# Nanobody mutations against a bacterial enoyl-ACP reductase-like protein

Target, a bacterial enoyl-ACP reductase-like protein: MKKTGSITILTASSTAARLPGTAGLAAINGALEIMVPILAKDLKPIRVNAISPGVIDTPWWNFLNEKDKQETFRQFSQQIPVGRIGAAEEIAQAIAGVVTNNYLNGSVIFCHGGLS

Starting nanobody, numbered sequentially along its chain: QVQLVESGGGLVQPGGRLRLSCAASGFTLSTYSMQWYRQSPGTERELVAAIPDYGDLIDYGDSVKGRFTISRDNAKTTVYLEMNSLKPEDTATYYCSASDMVSEYWGRGTQVTVSS

In silico complex, binder last:
């Protein structure tokens, strides 16, 4: 059995890196996403992919009080084509997909319900 | 993988002060919000303070507002909790937490005891 593995990078380009004041964060995440297919070549046979989550209901939002958090989620639900906030399990499923599918390599997968 | 190590707990008299630190290690390109929680025996874990990786929005639990201050040093990847005017009801195990859009990481906790 050959040694194989994969690296899955979680980027912020579909959430935090799209907000006002985050241009530096956006630049870092953009550079990383461009690097993903290059890293896949450089680190062969290790596969390298990235997942970019959208708006997901996790404790990441705990810096907002509950009222402001729920209003933010309501507003995003109206913008998101699938009409709702994502769940952490849905991002975990995307990660599991890139970890287990040996033909996925060098990809950036946006898991955000259609948010753009 | 992200690992969190709390420090700075101990025994202190009422009215005293403590500074807790949470050192984060493990490289990821995800943006993390950071939280402090506390738990006394027989109670549910409660949110004490939360801080984003960017921006000025910070939330505090009502019972600690005005007495506790959360801060973050991104260069050192460390989050602090400055605790002033400590009361016996602040006695608890304090936990540091980090969250992104899929994962939640926890430290092992540090004990704070406020007693004469």
């Amino acid at each position: 059995m050959k040694k194989t593995g994969s690296i899955t990078i979680l980027t912020a380009s579909s959430t935090a890196a799209r907000l006002p004041g985050t241009a530096g964060l956006a630049a870092i995440n953009g550079a990383l996403e461009i690097m993903v297919p290059i890293l896949a070549k450089d680190l062969k046979p290790i596969r390298v992919n990235a997942i970019s989550p959208g708006v997901i209901d996790t404790p990441w939002w705990n810096f907002l009080n509950e009222k402001d958090k729920q209003e933010t989620f309501r507003q995003f639900s109206q913008q998101i084509p699938v009409g709702r906030i994502g769940a952490a399990e849905e991002i975990a499923q995307a990660i599991a997909g890139v970890v287990t599918n040996n033909y996925l390599n060098g990809s950036v997968i946006f898991c955000h319900g259609g948010l753009s | 993988q992200v690992q969190l190590v709390e420090s700075g707990g101990g025994l202190v008299q009422p009215g005293g002060r403590l500074r807790l630190s949470c050192a984060a290690s493990g490289f990821t390109l995800s943006t993390y919000s950071m939280q402090w929680y506390r738990q006394s025996p027989g109670t549910e874990r409660e949110l004490v303070a939360a801080i984003p990786d960017y921006g000025d929005l910070i939330d505090y639990g009502d019972s600690v507002k005005g007495r506790f201050t959360i801060s973050r040093d991104n260069a050192k990847t460390t989050v602090y909790l400055e605790m002033n005017s400590l009361k016996p009801e602040d006695t608890a195990t304090y936990y540091c937490s980090a969250s992104d859009m899929v994962s939640e990481y926890w430290g092992r906790g540090t004990q704070v005891t406020v007693s004469s």

All structures and changes in binding were computed, not measured.

## Candidate 1

The binder's CDR2 took two mutations, proline 52 to aspartate and aspartate 59 to valine. Both old residues touched target Phe63, and Asp59 also met target Asn65. The predicted effect on binding was strongly unfavorable, and the starting design stayed. No reliable pose emerged, though a charge beside the target's aromatic ring may have been costly.

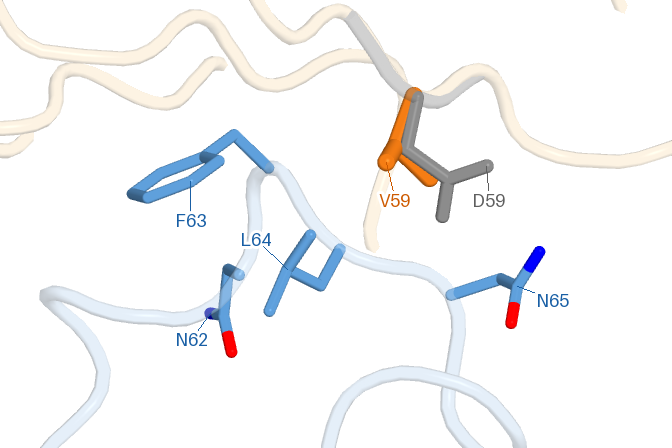
Aspartate 59 to valine, overlaid on the earlier pose near target Asn62 to Asn65, with the old side chain gray, the new orange and the target blue. Throughout, dashed lines are the polar contacts of just the one model drawn; a bond that most other predictions lack is treated as absent in the text.

## Candidate 2

Tyrosine 54 to glycine (CDR2) came with methionine 101 to isoleucine (CDR3). The tyrosine had touched target Thr22, and the methionine lay among target Thr15, Pro53, Ile56, Trp60 and Trp61. This form was predicted to perform far worse than the starting design and was dropped. Its placement was uncertain; losing a ring and a long, flexible side chain plausibly removed hydrophobic packing.

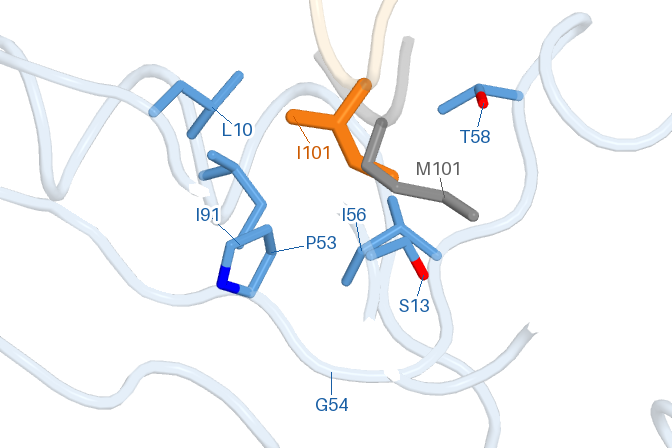
Methionine 101 to isoleucine near target Pro53, Ile56 and Thr58.

## Candidate 3

CDR2 received aspartate 53 to asparagine and aspartate 59 to asparagine. The first aspartate had no lasting contact, while the second rested on target Phe63 and Asn65. The modelled grip tightened, making this the best design so far.

Binder Asn53 hydrogen-bonded to target Trp60, and binder Asn59 to the backbone of target Asn62 and Leu64. An amide can donate hydrogen bonds to backbone carbonyls, which a charged aspartate cannot, and this probably helped.

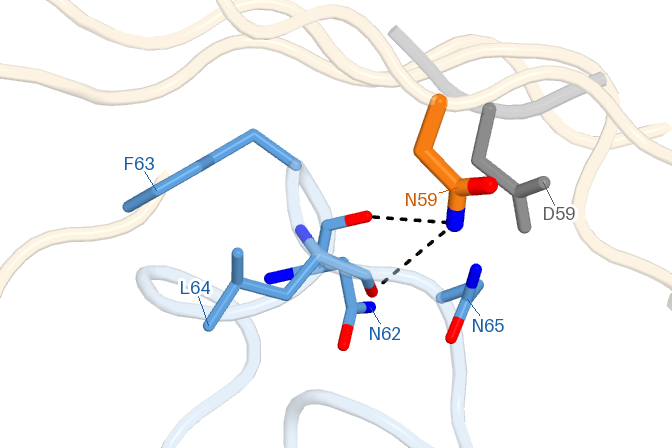
Aspartate 59 to asparagine beside target Asn62, Phe63, Leu64 and Asn65.

## Candidate 4

The mutations were tyrosine 54 to leucine and, in CDR3, aspartate 100 to asparagine. The tyrosine now lay against target Leu25; the aspartate touched target Leu10 and hydrogen-bonded through its backbone to target Thr58. Following these changes, predicted binding was much weaker, and neither was kept.

The pose shifted, binder Leu54 found no stable partner, and binder Asn100 left target Leu10. Leucine may have lacked the ring's reach.

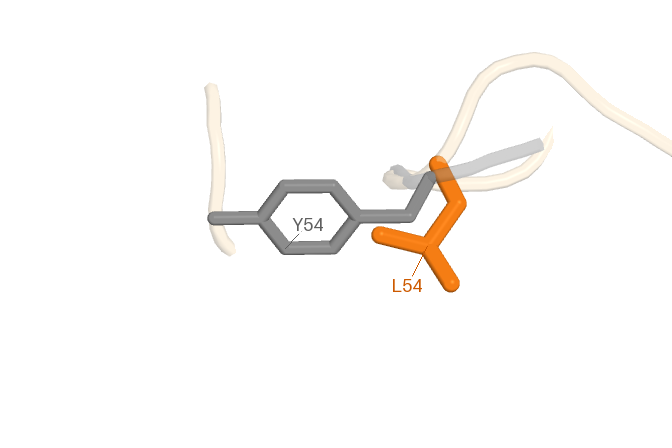
Tyrosine 54 to leucine, with the old binder overlaid on the new pose and no target residue close enough to draw.

## Candidate 5

Serine 30 to methionine (CDR1) was paired with proline 52 to leucine. The serine had no consistent contact at this stage, and the proline touched target Phe63. The computed effect was favorable for binding, and both were carried forward.

Binder Met30 reached target Ile28, while binder Leu52 nestled among target Leu25, Trp60 and Phe63. Added hydrophobic burial apparently outweighed the loss of binder Asn53's hydrogen bond.

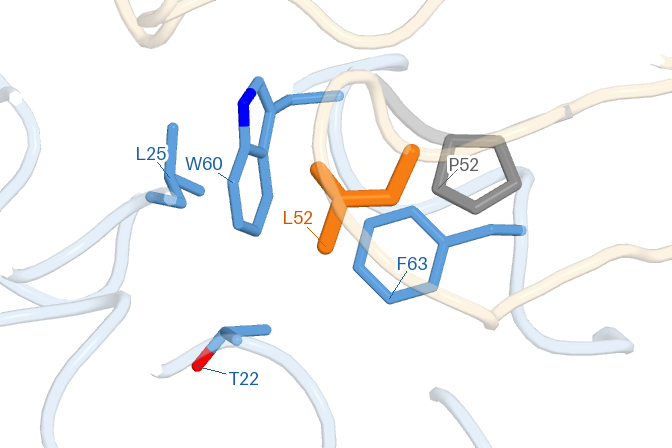
Proline 52 to leucine among target Leu25, Trp60 and Phe63.

## Candidate 6

CDR3 took serine 99 to tyrosine and valine 102 to arginine. The serine had touched target Pro59, and the valine target Leu10, Ile91 and Ile95. The pair was predicted to perform far worse than the best design so far and was discarded.

Binder Tyr99 spread over target Thr58, Pro59 and Trp60, but binder Arg102 lost both isoleucines. A long, charged side chain probably suited that nonpolar patch poorly.

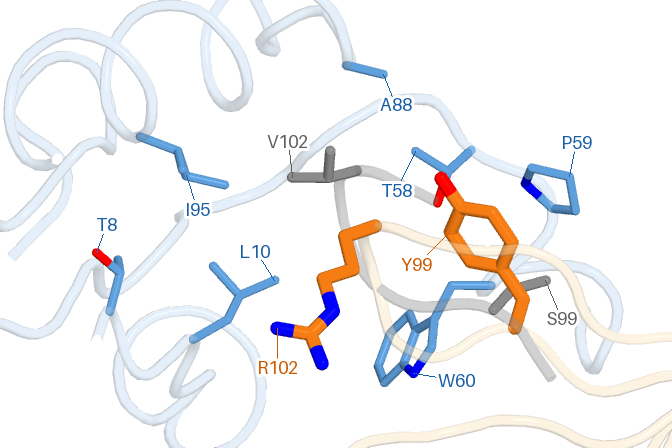
Valine 102 to arginine and serine 99 to tyrosine near target Leu10, Pro59, Trp60 and Ile95.

## Candidate 7

Leucine 52 to threonine came with glutamate 104 to aspartate (CDR3). The leucine had contacted target Leu25, Trp60 and Phe63, and the glutamate target Pro59. The predicted grip loosened, so both were set aside.

Binder Thr52 retained only target Phe63, and binder Asp104 merely grazed target Pro59. Both replacements seemed too short to maintain the packing.

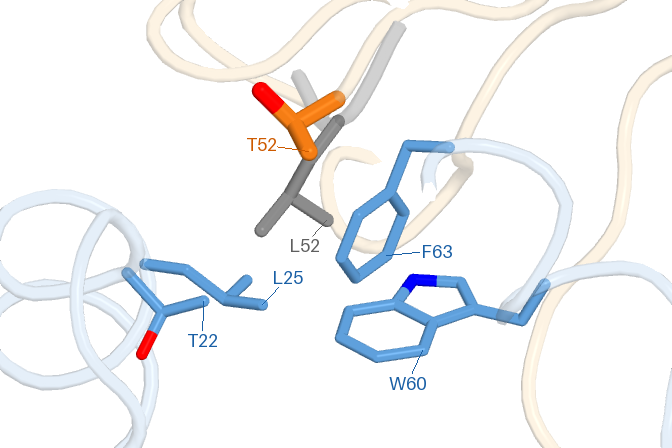
Leucine 52 to threonine near target Leu25, Trp60 and Phe63.

## Candidate 8

CDR2 received leucine 57 to tyrosine and asparagine 59 to aspartate. The leucine had touched target Phe63, and the asparagine hydrogen-bonded to the backbone of target Asn62 and Leu64. Afterwards the binder was expected to bind much more weakly, and the pair was dropped.

Binder Tyr57 added contact with target Leu64, but binder Asp59 lost the hydrogen bonds and hardly met the target. The missing amide was the likelier cause.

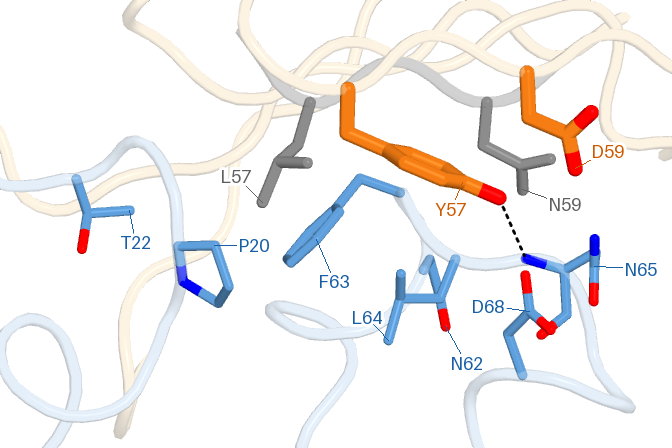
Asparagine 59 to aspartate and leucine 57 to tyrosine near target Pro20 and Asn62 to Asn65.

## Candidate 9

Serine 33 to threonine (CDR1) accompanied leucine 57 to proline. The serine lay against target Trp60 and hydrogen-bonded to its backbone; the leucine touched target Phe63. The predicted effect was unfavorable for binding, and neither was retained.

Both replacements preserved those contacts, which left the decline unexplained locally. Elsewhere, the binder lost packing on target Leu10, Ile28 and Pro59, perhaps through a small change in loop shape.

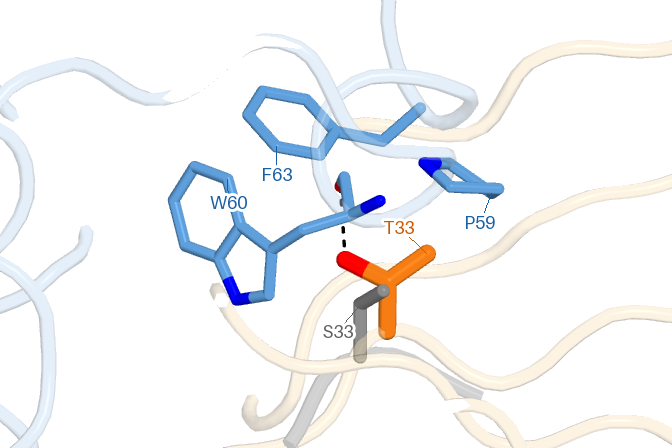
Serine 33 to threonine beside target Pro59, Trp60 and Phe63.

## Candidate 10

CDR3 took methionine 101 to tyrosine and glutamate 104 to glutamine. The methionine had sat among target Thr15, Pro53, Ile56, Trp60 and Trp61, and the glutamate against target Pro59. This form was predicted to perform on a par with the best design so far, which stayed.

Binder Tyr101 touched target Ala12, Pro53, Ile56 and Trp60, and binder Gln104 still met target Pro59. The ring apparently supplied comparable packing.

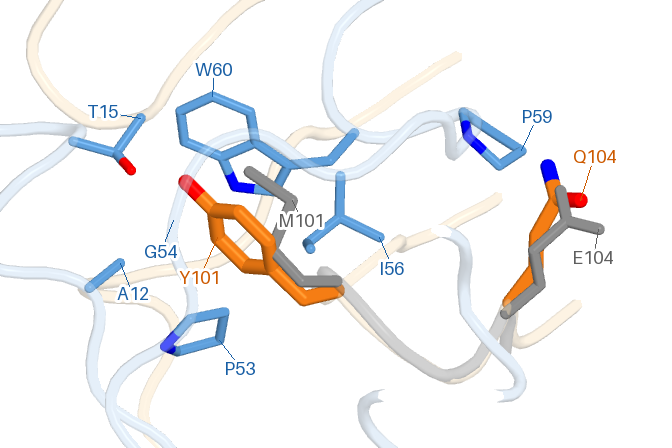
Methionine 101 to tyrosine and glutamate 104 to glutamine near target Pro53, Ile56, Pro59 and Trp60.

## Candidate 11

The CDR2 mutations were isoleucine 51 to leucine and isoleucine 58 to proline. Each isoleucine only brushed target Phe63. The computed grip loosened, and the candidate was dropped.

The new residues were equally peripheral, so contacts offered no explanation. Proline, which restricts the backbone and cannot donate a hydrogen bond, may have disturbed the binder's own structure.

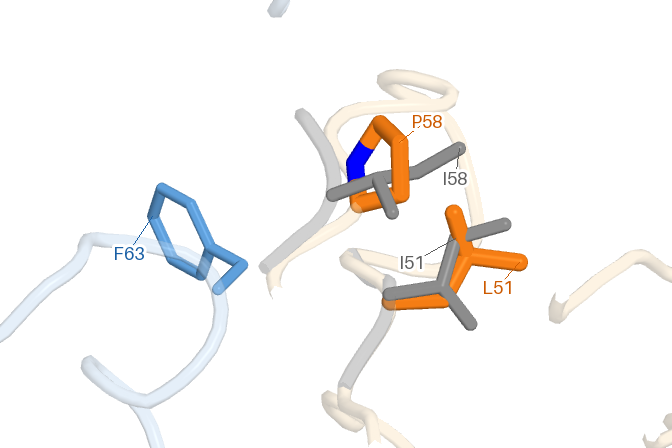
Isoleucine 58 to proline and isoleucine 51 to leucine near target Phe63.

## Candidate 12

Serine 33 to histidine came with leucine 52 to tyrosine. The serine had hydrogen-bonded to the backbone of target Trp60, and the leucine touched target Leu25, Trp60 and Phe63. With these mutations, predicted binding was far weaker, and both were discarded. The complex could not be placed with confidence; two added rings may have crowded the space around target Trp60.

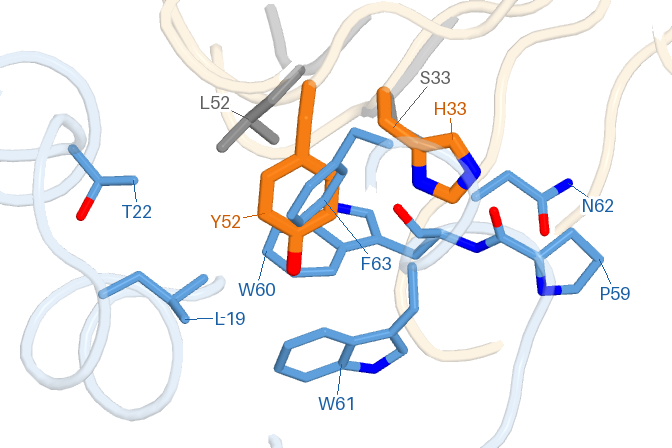
Serine 33 to histidine and leucine 52 to tyrosine, overlaid on the earlier pose near target Trp60 and Phe63.

## Candidate 13

Leucine 57 to tyrosine was combined with glutamate 104 to glutamine. The leucine had touched target Phe63, and the glutamate target Pro59. The predicted effect was favorable for binding, and this became the best design so far.

Binder Tyr57 bridged target Pro20, Phe63 and Leu64 and hydrogen-bonded to the Pro20 backbone. Binder Gly55 gained a main-chain hydrogen bond with target Gly21, while binder Gln104 stayed on target Pro59. The tyrosine's reach and hydroxyl plausibly helped, although neither mutation was tested alone.

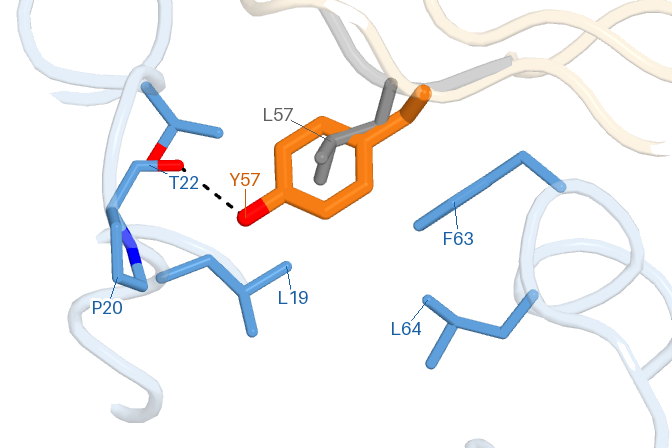
Leucine 57 to tyrosine among target Pro20, Phe63 and Leu64.

## Candidate 14

Isoleucine 58 to tryptophan came with serine 103 to glutamate (CDR3). The isoleucine skimmed target Phe63, and the serine had no persistent contact. The pair was predicted to perform about as well as the best design so far and was not adopted.

Neither replacement engaged the target further, which probably explained the tolerance. The main-chain bond to target Gly21 passed from binder Gly55 to binder Asp56.

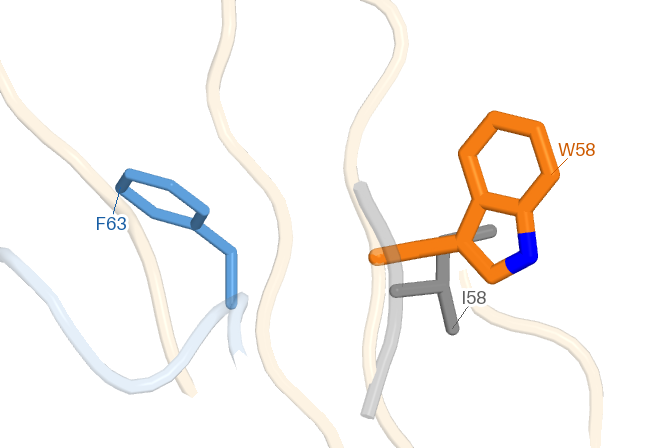
Isoleucine 58 to tryptophan near target Phe63.

## Candidate 15

CDR2 took alanine 50 to glutamine and glycine 55 to leucine. The alanine had rested on target Asn62, and the glycine shared a main-chain hydrogen bond with target Gly21. The modelled grip loosened sharply, and neither was kept. No dependable pose was found. Larger side chains may have blocked the close approach that these small residues allowed.

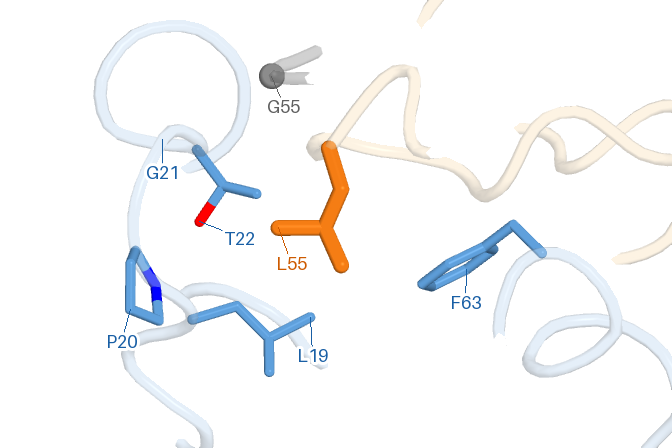
Glycine 55 to leucine, overlaid on the earlier pose near target Pro20, Gly21 and Thr22.

## Candidate 16

Serine 33 to glutamate accompanied asparagine 59 to serine. The serine had hydrogen-bonded to the backbone of target Trp60, and the asparagine to that of target Asn62 and Leu64. Following these mutations, expected binding was much weaker, and both were dropped. The pose was unresolved, but glutamate may have brought unwelcome bulk and charge, while serine may have fallen short of the amide's partners.

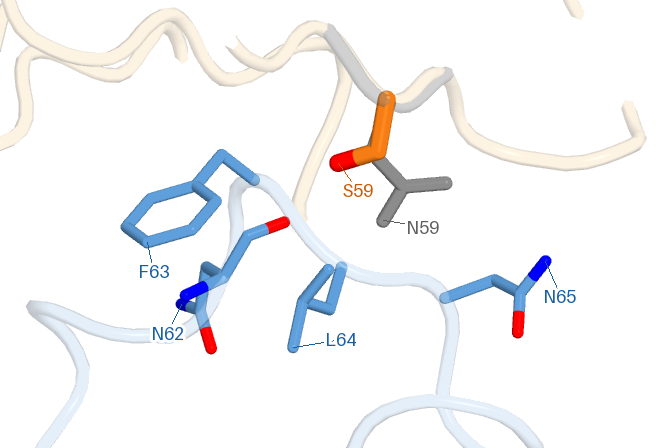
Asparagine 59 to serine, overlaid on the earlier pose near target Asn62 to Asn65.

## Candidate 17

Asparagine 59 to tyrosine was paired with valine 102 to methionine. The asparagine had engaged target Asn62 to Asn65, and the valine target Leu10 and Ile91. The computed effect on binding was strongly unfavorable, and the pair was discarded.

In a shifted pose, binder Tyr59 held only target Asn65, and binder Met102 scarcely reached the target. Binder Thr31 and Ser33 lost their hydrogen bonds to target Trp60, suggesting that the added bulk displaced the binder.

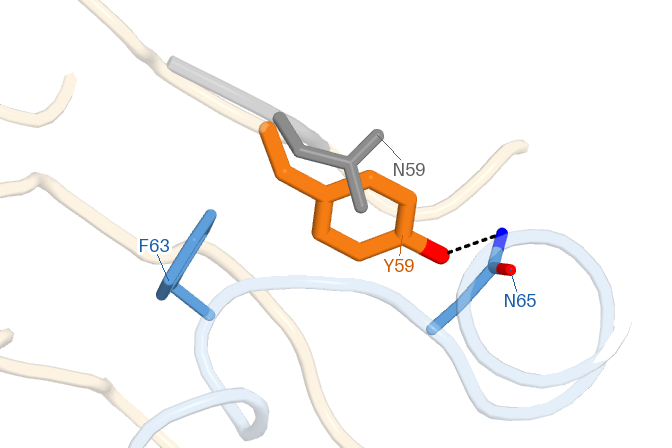
Asparagine 59 to tyrosine near target Phe63 and Asn65, with the old binder overlaid on the new pose.

## Candidate 18

Asparagine 59 to tyrosine came with methionine 101 to isoleucine. The asparagine had engaged target Asn62 to Asn65, and the methionine target Ser13, Pro53, Ile56, Trp60 and Trp61. This form was predicted to perform far worse than the best design so far, which stayed.

The pose again shifted, with binder Tyr59 on target Asn65 and the same bonds to target Trp60 lost, implicating the shared tyrosine. Binder Ile101 met target Pro53 and Thr58 but missed both tryptophans, probably for lack of reach.

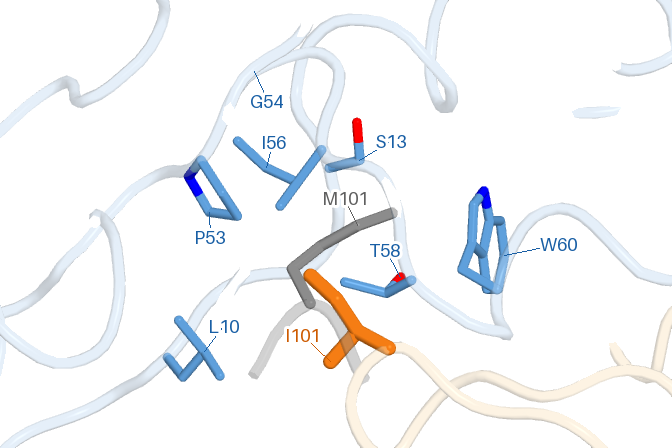
Methionine 101 to isoleucine near target Pro53, Ile56, Thr58 and Trp60.

## Candidate 19

Tyrosine 57 to leucine accompanied serine 99 to asparagine. The tyrosine had spanned target Pro20, Phe63 and Leu64, and the serine touched target Pro59 and Trp60. The predicted grip loosened, and neither was kept.

Binder Asn99 preserved the serine's contacts, but binder Leu57 reached only target Phe63, and the hydrogen bonds to target Pro20 and Gly21 disappeared. Losing the tyrosine was the more likely cause.

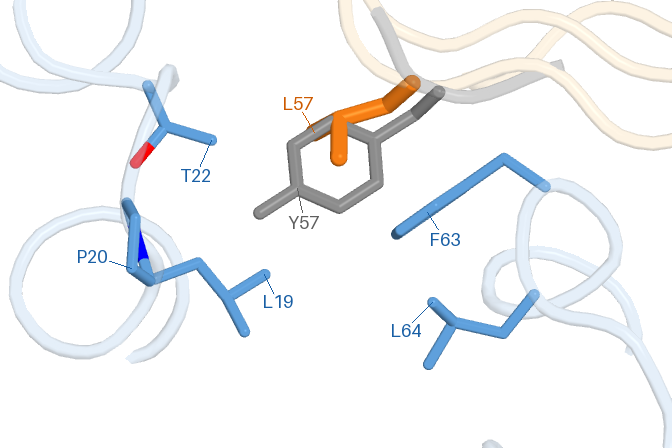
Tyrosine 57 to leucine near target Pro20, Phe63 and Leu64.

## The final design and what the target favored

Candidate 13 was the best overall, with a confidently modelled interface and far better predicted binding than the start. It carried serine 30 to methionine, proline 52 to leucine, aspartate 53 to asparagine, leucine 57 to tyrosine, aspartate 59 to asparagine and glutamate 104 to glutamine.

Final sequence: QVQLVESGGGLVQPGGRLRLSCAASGFTLMTYSMQWYRQSPGTERELVAAILNYGDYINYGDSVKGRFTISRDNAKTTVYLEMNSLKPEDTATYYCSASDMVSQYWGRGTQVTVSS

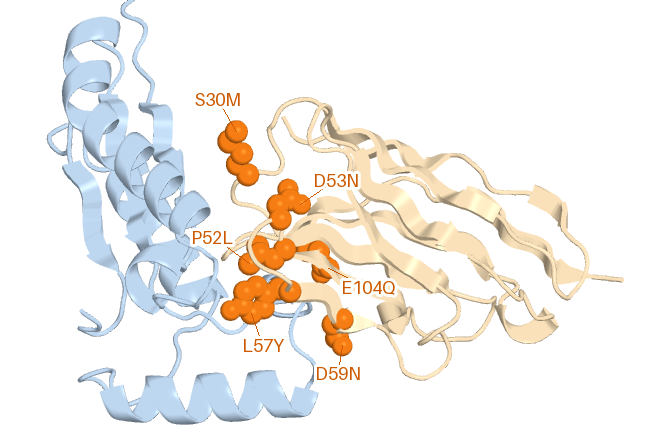
The final complex, with the target pale blue, the binder pale orange and side chains differing from the start as orange spheres.

Mutations always came in pairs, so individual preferences remained inferences. The predictions favored a binder wrapped around target Pro59 to Asn65, with asparagine at binder position 59 to hydrogen-bond to the backbone, leucine at 52 against target Trp60 and Phe63, and a small serine at 33. They also favored binder tyrosines at 54 and 57 to reach the target's Pro20 to Leu25 stretch, and room for close approach at 50 and 55.

On the hydrophobic surfaces, the predictions favored binder Met30 against target Ile28, methionine or tyrosine at binder 101 against target Pro53, Ile56 and Trp60, and binder Val102 against target Leu10 and Ile91. They weighed against charge at binder positions 33, 52, 59 and 102, added bulk at 33, 50, 55 and 59, isoleucine at 101, and proline at 57 or 58.